# Editing a minibinder against a winged helix-turn-helix transcriptional regulator

The target is a winged helix-turn-helix transcriptional regulator, or one domain of it: MTTQEVARAASVRGGQQERGERDHGEQEHGEQGHNVFAQLCPSREVFAELADKWSMLILMDLALCGPQRFSELQRGIDGVSRKMLTQSLRSLERSGLVLRTVHPETPPRVVYDLLPLGRELAALLAPIGRWTERCTGRIVAAREEFDAAHAEG

The starting binder is: MDEKRRAFLRMFEVLLELLGDKNFEKSFEEFAKEFGIDDPEEYAELWEILQEARRKFREFLRRLRQ

Here is the predicted structure of the unmutated complex.
Amino acid sequence: MTTQEVARAASVRGGQQERGERDHGEQEHGEQGHNVFAQLCPSREVFAELADKWSMLILMDLALCGPQRFSELQRGIDGVSRKMLTQSLRSLERSGLVLRTVHPETPPRVVYDLLPLGRELAALLAPIGRWTERCTGRIVAAREEFDAAHAEG
Amino acid sequence: MDEKRRAFLRMFEVLLELLGDKNFEKSFEEFAKEFGIDDPEEYAELWEILQEARRKFREFLRRLRQ
Repeated sequence: MTTQEVARAASVRGGQQERGERDHGEQEHGEQGHNVFAQLCPSREVFAELADKWSMLILMDLALCGPQRFSELQRGIDGVSRKMLTQSLRSLERSGLVLRTVHPETPPRVVYDLLPLGRELAALLAPIGRWTERCTGRIVAAREEFDAAHAEG
Repeated sequence: MDEKRRAFLRMFEVLLELLGDKNFEKSFEEFAKEFGIDDPEEYAELWEILQEARRKFREFLRRLRQ
């Protein structure tokens, strides 16, 4: 009753059997294994931008909070530099996932928001993000328990 | 702290790589072993989350090609 056995059983019963495709992107060795996301995207540009952790966080932040200015995104994404945020937003804009809008106010107000395609991708990522956040909490708790056991000297 | 956020980002990035992995079963087993996902309920929950995401991501990519 190991964790592997549960997953294997679920996998065997799951959709794998319906598709029956074995493997067939047999590639490769050597030169194409560098970017796993390339297999998913017909456009490498979208895929390369998604491999950037800041792009993924930007999409999720916009999905949760709605349209935001640059400074709001920077405050909401802990640790991102202005240079990294600029580069990631430009890439997301170029890929059609994010829209940059200039509101003609005084001074002009520039905001970023998801385009429909970016909203779909963010929604796809959200359950993974929620699970990851819970799992990270358990890792921290496990470390605390381990440290307590080692401190019993 | 920054350690918790860094752990989140690393784990999250690896999970995203699984979405496109052609050897999903093997890669998922390696992920679970590497990150200590031993609880059967957590294992099954993550498996289901990723399979649903893979299905939706395929449809997303199909629309992108059009």

Every structure and outcome here is a computational prediction, and none has been confirmed by experiment.

## 1. What happens with valine in place of Leu15 and asparagine in place of Phe60?

The starting binder is the template, the design each mutant is built from and compared with until one outranks it. Its Leu15, in helix 1, rests on the target's Ile128 and Trp131, while Phe60, in helix 3, lies against target Leu117, Glu120 and Leu121.

The mutant ranks far lower and has no reliable predicted placement. Both edits remove nonpolar surface from hydrophobic contacts, so either could be responsible.

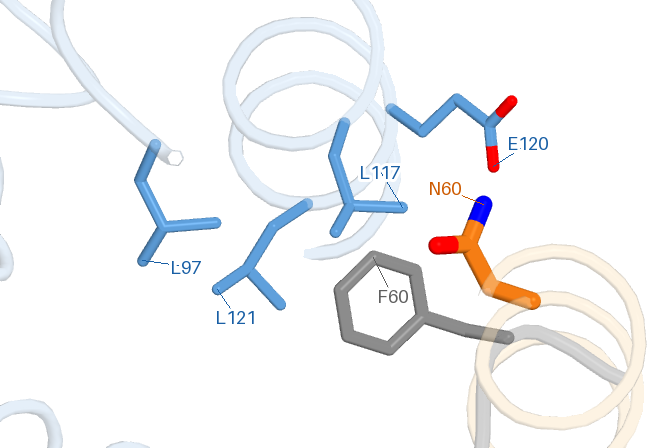
Asparagine in place of Phe60, overlaid on the template's pose near target Leu117, Glu120 and Leu121, with the old side chain gray, the new one orange and target residues blue. Here and below, any dashes link polar atoms that lie close in one sampled model; the text goes by what most predictions agree on, which may be fewer bonds.

## 2. What about histidine in place of Phe8 and glutamine in place of Arg63?

The binder's Phe8, in helix 1, sits on target Thr132 and Glu133. Arg63, late in helix 3, forms a salt bridge with target Glu120.

The calculation disfavors the pair. His8 keeps the old neighbors, adds Thr136 and hydrogen-bonds to Thr132, but Gln63 finds no lasting partner. The new bond may not repay the loss of a charge pair and a more hydrophobic ring.

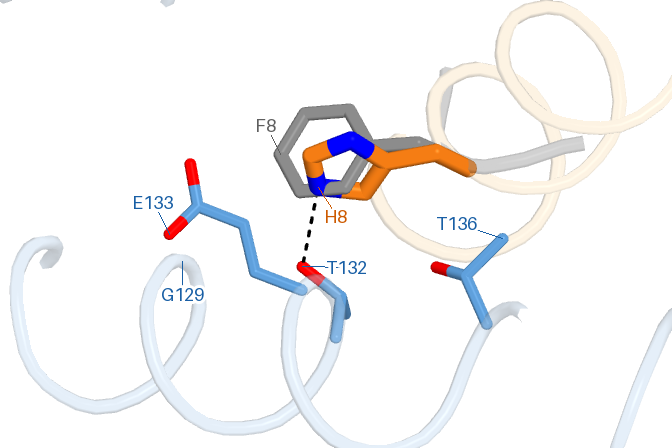
Histidine in place of Phe8 beside target Thr132, Glu133 and Thr136, with the old binder overlaid on the new pose.

## 3. How does methionine in place of Leu16 fare?

Leu16 lies in the binder's first helix and touches target Met56.

The ranking is essentially unchanged, so the template stays. The binder shifts, and its new methionine reaches target Leu125 as well as Met56. One flexible hydrophobic side chain seems to serve about as well as the other.

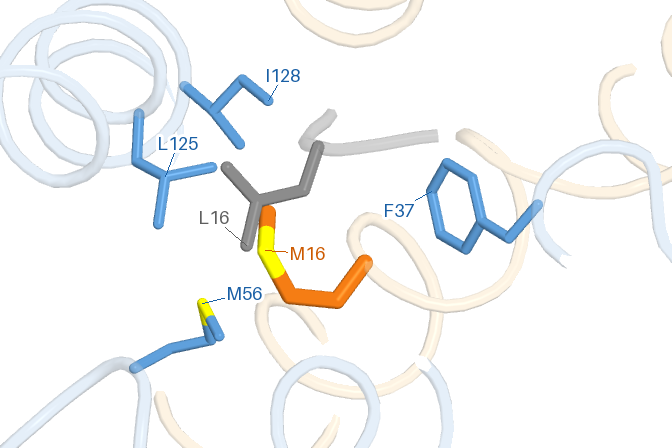
Methionine in place of Leu16, with target Met56, Leu125 and Ile128.

## 4. And proline in place of Leu16?

This edit replaces the same helix 1 leucine, the one against target Met56.

It is strongly disfavored by the calculation, which yields no dependable complex. Proline lacks the backbone amide hydrogen that a helix needs, so it probably distorts a helix that supplies much of the interface.

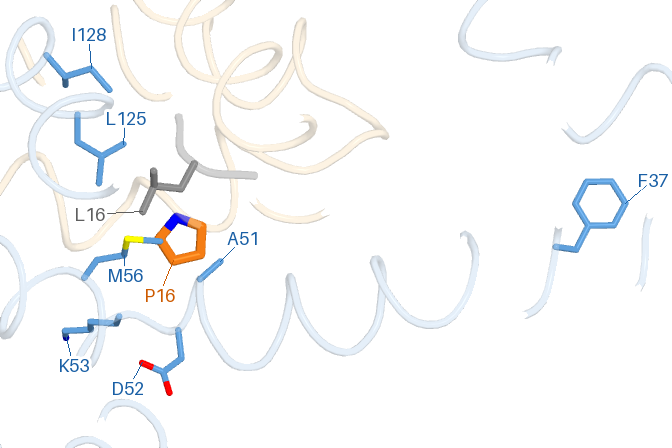
Proline in place of Leu16, near target Lys53, Met56 and Leu125.

## 5. What does leucine in place of Tyr43 do?

The binder's Tyr43, in helix 3, leans on Thr3 near the target's N-terminus.

The mutant ranks about level with the template and is not kept. In a shifted pose, Leu43 meets target Val6 and binder Pro40 meets target Met1, while binder Phe12 loses Met56 and Phe57 loses Leu124. These changes may cancel, and the tyrosine appears dispensable.

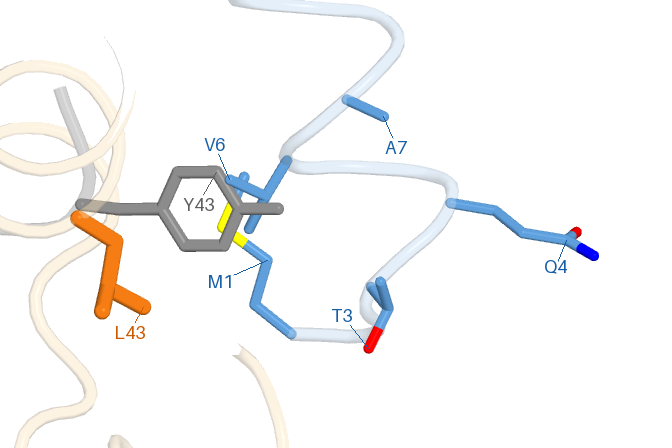
Leucine in place of Tyr43, with target Met1, Thr3 and Val6.

## 6. What follows from lysine in place of Glu17 and proline in place of Ile49?

The binder's Glu17, in helix 1, has no persistent contact with the target. Ile49, in helix 3, nestles against target Pro127, Ile128 and Trp131.

This mutant ranks much lower, and its position on the target is uncertain. Proline is the likelier cause, since it removes a well-packed side chain and interrupts a helix, though the charge reversal may contribute.

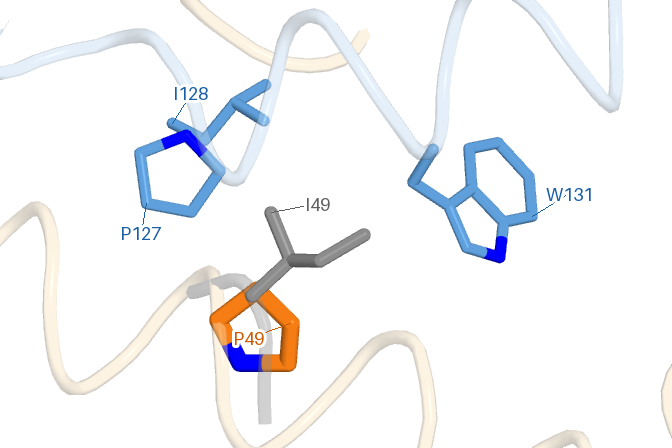
Proline in place of Ile49, near target Pro127, Ile128 and Trp131.

## 7. What comes of phenylalanine in place of Ala7?

The binder's Ala7, early in helix 1, only grazes target Thr136.

The calculation favors this edit, and the mutant becomes the template. The ring lies against target Thr136, Ile139 and Arg143, and as the pose adjusts, binder Phe12 picks up target Leu57. Phenylalanine probably covers helical surface that alanine is too short to reach.

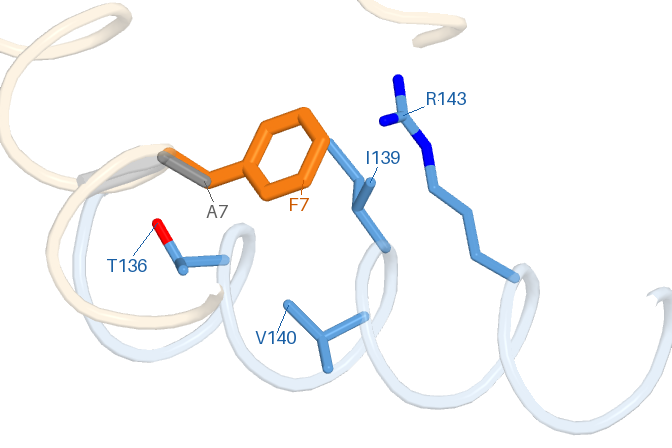
Phenylalanine in place of Ala7 beside target Thr136, Ile139 and Arg143, with the old binder overlaid on the new pose.

## 8. How do tryptophan in place of Phe7 and tyrosine in place of Phe8 compare?

In the template, Phe7 touches target Thr136, Ile139 and Arg143, and Phe8 touches target Thr132, Glu133 and Thr136.

Together the edits rank lower. Trp7 trades Ile139 for Val140, and Tyr8 leaves Thr136 while reaching Leu64 and Gly129. The binder moves, gaining a salt bridge from its Arg5 to target Asp61 but losing the contact of its Met11 with target Cys135. The bulkier rings may seat helix 1 less well, though neither is tested alone.

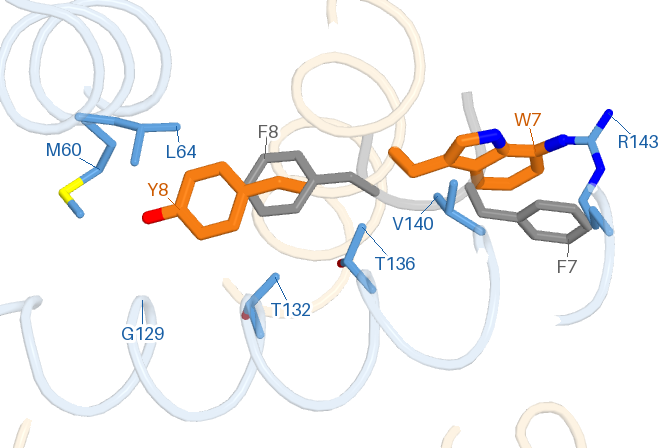
Tryptophan in place of Phe7 and tyrosine in place of Phe8, with target Leu64, Thr132, Thr136, Val140 and Arg143.

## 9. What about valine in place of Leu16?

The template's Leu16 still rests on target Met56.

The calculation shows no real preference, and leucine stays. Val16 touches target Phe47 instead, and binder Phe8 slips off target Thr136 as the pose moves. Position 16 seems to accept hydrophobic side chains of several sizes, provided the helix can form.

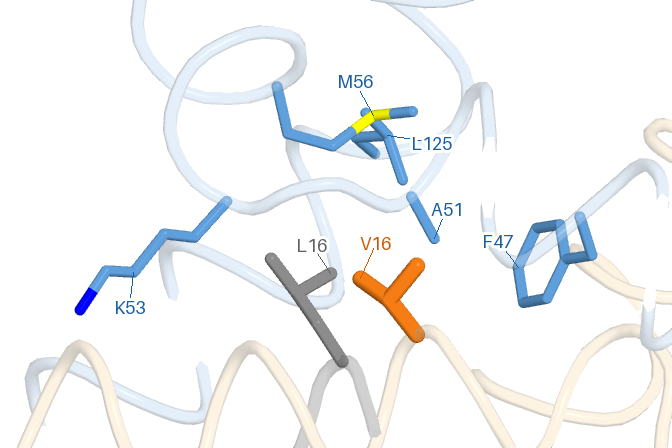
Valine in place of Leu16, with target Phe47, Met56 and Leu125.

## 10. What is the effect of methionine in place of Ile37?

Ile37 sits in a binder loop and presses against target Trp131.

The mutant is disfavored by the calculation. Met37 hardly reaches the tryptophan, and in the altered pose binder Phe7, Phe8 and Phe12 lose target Arg143, Thr136 and Leu57, respectively. New salt bridges from binder Arg5 and Arg10 to target Asp61 and Asp78 evidently do not compensate. The branched, stiffer isoleucine may hold the loop more snugly on Trp131.

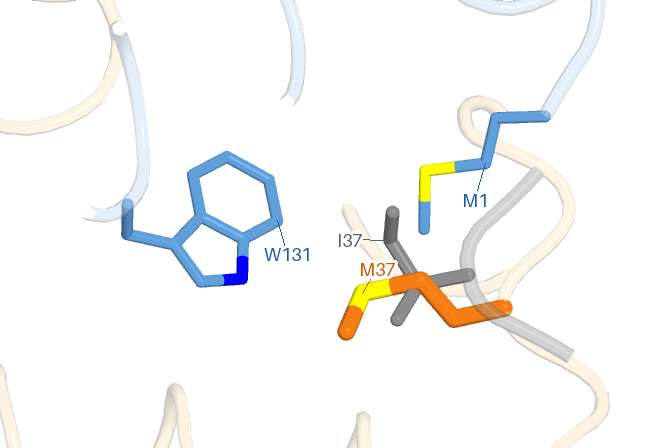
Methionine in place of Ile37 beside target Trp131, with the old binder overlaid on the new pose.

## 11. What happens with isoleucine in place of Phe8 and leucine in place of Glu13?

The binder's Phe8 covers target Thr132, Glu133 and Thr136. Glu13, also in helix 1, lies along target Lys53 and forms a salt bridge with it.

The calculation heavily disfavors this mutant and cannot place it with confidence. Losing a flat ring and a charge pair at once could loosen helix 1, but the two effects cannot be separated.

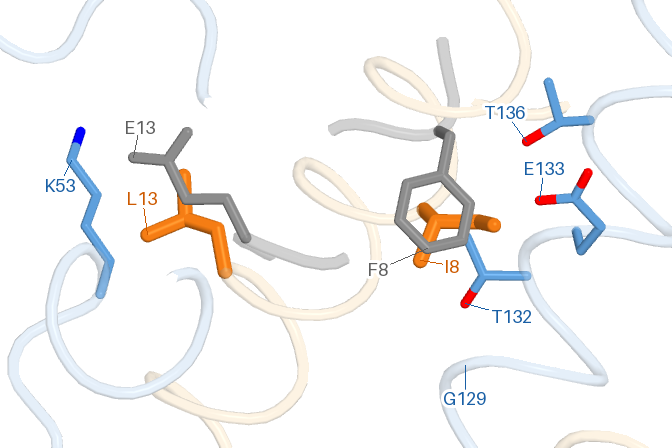
Isoleucine in place of Phe8 and leucine in place of Glu13, overlaid on the template's pose near target Lys53, Thr132, Glu133 and Thr136.

## 12. How does lysine in place of Glu42 fare?

The binder's Glu42, in helix 3, makes a salt bridge with target Arg138.

With the charge reversed, the design ranks lower. Lys42 stays against Arg138, so repulsion likely replaces attraction. The pose also changes, with binder Met11 losing target Cys135 and binder Phe12 exchanging target Met60 for Thr132.

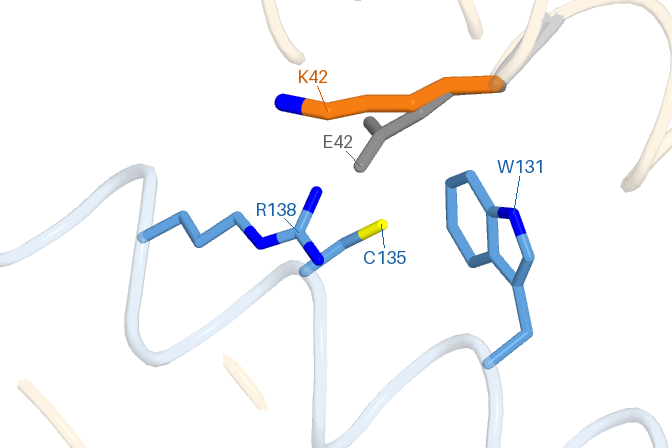
Lysine in place of Glu42 beside target Trp131, Cys135 and Arg138, with the old binder overlaid on the new pose.

## 13. What does tryptophan in place of Phe60 do?

The template's Phe60 lies among target Leu117, Glu120, Leu121 and Leu124.

This mutant ranks higher and takes over as the template, carrying Phe7 with it. Trp60 keeps the leucine contacts, extends to target Leu97 and hydrogen-bonds to the backbone of Leu117. With the accompanying shift, binder Met1 meets target Gly79. The indole probably suits this leucine-rich patch because it offers a broader nonpolar face along with a hydrogen-bond donor.

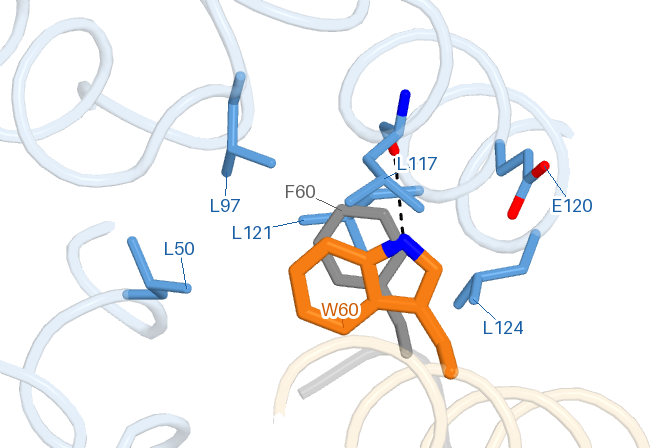
Tryptophan in place of Phe60, with target Leu97, Leu117, Leu121 and Leu124.

## 14. What about threonine in place of Phe8 and glutamine in place of Leu16?

In this template, Phe8 contacts target Thr132 and Glu133, and Leu16 contacts target Lys53 and Met56.

The pair ranks far lower. Thr8 hydrogen-bonds to target Thr136, and Gln16 to the backbone of target Ala51. However, the binder shifts, its Glu13 loses the salt bridge to Lys53, and its Leu9 trades target Trp54 for Leu57. The new hydrogen bonds seem a poor exchange for hydrophobic packing, though either edit could dominate.

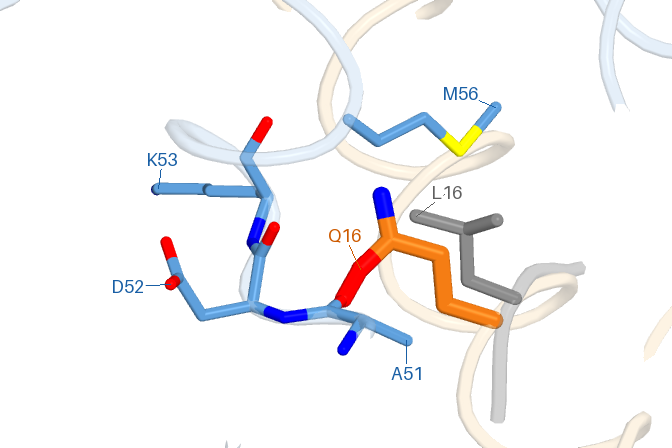
Glutamine in place of Leu16 beside target Ala51, Lys53 and Met56, with the old binder overlaid on the new pose.

## 15. What follows from methionine in place of Arg5?

The binder's Arg5, near the start of helix 1, lies against Asp78 in a target loop.

The edit is sharply disfavored by the calculation, and no trustworthy arrangement emerges. Methionine is long but uncharged, so it may be a poor match for this acidic spot. The single contact does not fully explain so large a drop.

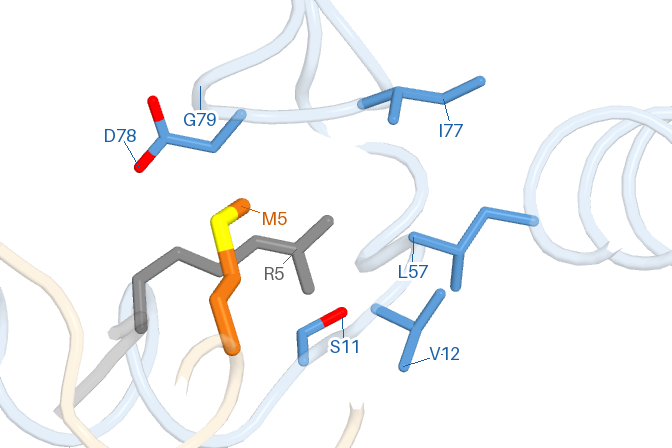
Methionine in place of Arg5, overlaid on the template's pose near target Ile77, Asp78 and Gly79.

## 16. What comes of asparagine in place of Ala53?

The binder's Ala53, in the middle of helix 3, sits against target Ile128.

The mutant falls far lower in the ranking, without a credible bound pose. Asparagine is larger, polar and less suited to helices, so it plausibly crowds a tight hydrophobic junction where its amide would lack partners.

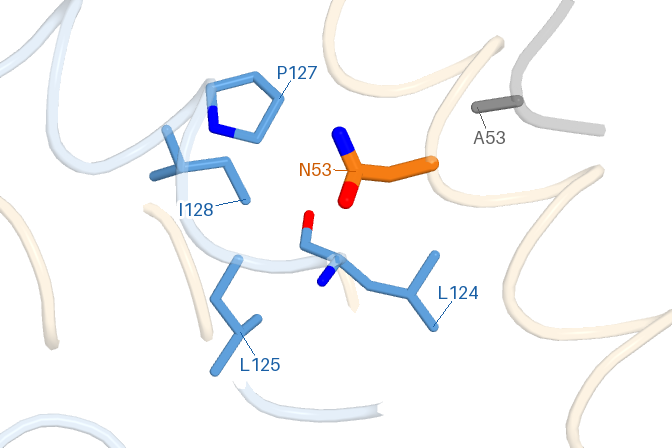
Asparagine in place of Ala53, near target Leu124, Pro127 and Ile128.

## 17. How do glutamine in place of Glu17 and tyrosine in place of Trp47 compare?

Neither binder residue holds a steady target contact in the template, although Trp47, in helix 3, touches target Ala7 and Ala10 in the starting design.

The pair is favored by the calculation, and both edits pass into the new template. The pose shifts, but Gln17 merely brushes target Phe47 and Tyr47 has no regular partner. The contacts do not explain the gain, and neither edit can be credited alone.

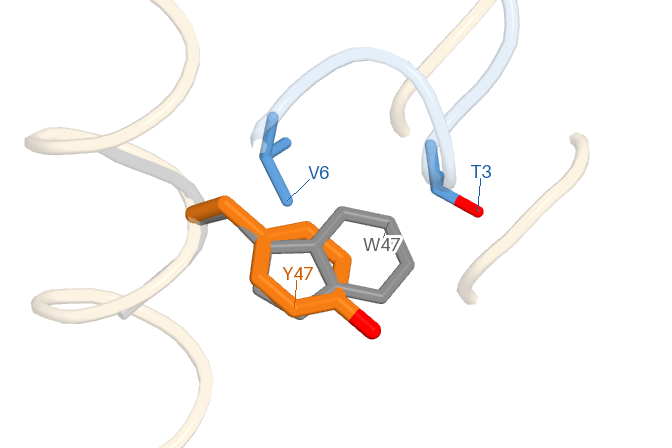
Tyrosine in place of Trp47 near target Thr3 and Val6, with the old binder overlaid on the new pose.

## 18. What is the effect of histidine in place of Glu13?

The template's Glu13 rests against target Lys53 and pairs with its positive charge.

Histidine ranks lower. It still touches Lys53, but the salt bridge is gone, which is the likely cost. In the shifted pose, binder Phe8 also loses target Leu57 and Thr136, and binder Arg5 moves its backbone-directed hydrogen bond from target Asp78 to Gly76.

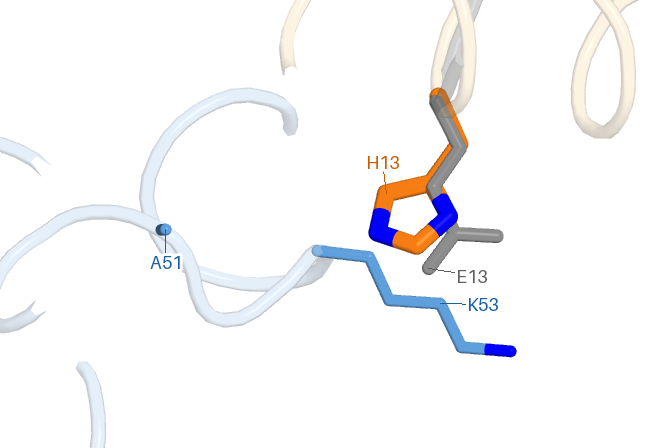
Histidine in place of Glu13 beside target Ala51 and Lys53, with the old binder overlaid on the new pose.

## 19. What happens with asparagine in place of Leu9?

The binder's Leu9, in helix 1, lies against target Lys53 and Trp54.

The calculation disfavors the mutant, so leucine remains. Asn9 keeps Lys53 but loses Trp54, and binder Leu16 swaps target Lys53 for Leu125 as the pose moves. A small polar amide probably cannot match leucine's packing on the tryptophan ring.

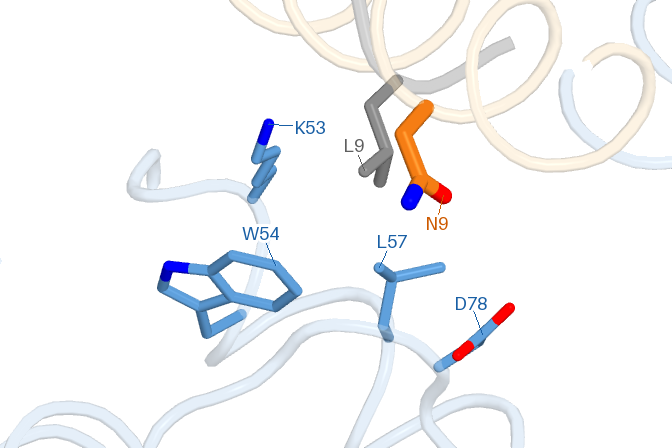
Asparagine in place of Leu9, with target Lys53, Trp54 and Leu57.

## Which design ranks highest, and what does the target want?

The best design is mutant 17: MDEKRRFFLRMFEVLLQLLGDKNFEKSFEEFAKEFGIDDPEEYAELYEILQEARRKFREWLRRLRQ

It has phenylalanine in place of Ala7, glutamine in place of Glu17, tyrosine in place of Trp47 and tryptophan in place of Phe60. It ranks far higher than the starting binder, and its interface is predicted with confidence.

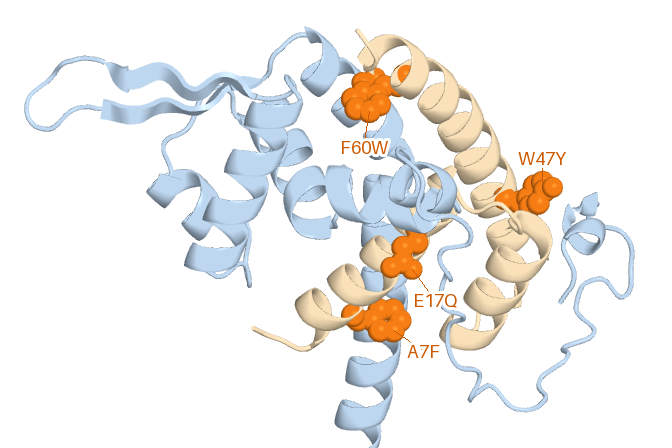
The final complex, with the target pale blue, the binder pale orange and the side chains that differ from the start as orange spheres.

The predictions favor a broad hydrophobic face on binder helices 1 and 3. Phenylalanine at position 7 covers target Thr136 and Ile139, and tryptophan at 60 fills the patch around target Leu97, Leu117, Leu121 and Leu124. Between them, binder Phe12, Leu15, Ile49 and the small Ala53 gather on target Ile128, while Met11, Ile37 and Leu46 help cover target Trp131, though several of these are never varied. Leucine is preferred to asparagine at binder position 9, and position 16 accepts leucine, methionine or valine. Every mutant lacking Phe8 ranks lower, but each carries a second edit.

Around this face, the predictions favor complementary charges: binder Glu13 opposite target Lys53, Glu42 opposite Arg138, and Arg5 beside Asp78. Binder Arg63 opposite target Glu120 fits the pattern but is not tested alone. They argue against proline within the contact helices, polar amides at hydrophobic contacts, a positive charge facing Arg138 and methionine in place of the loop's Ile37.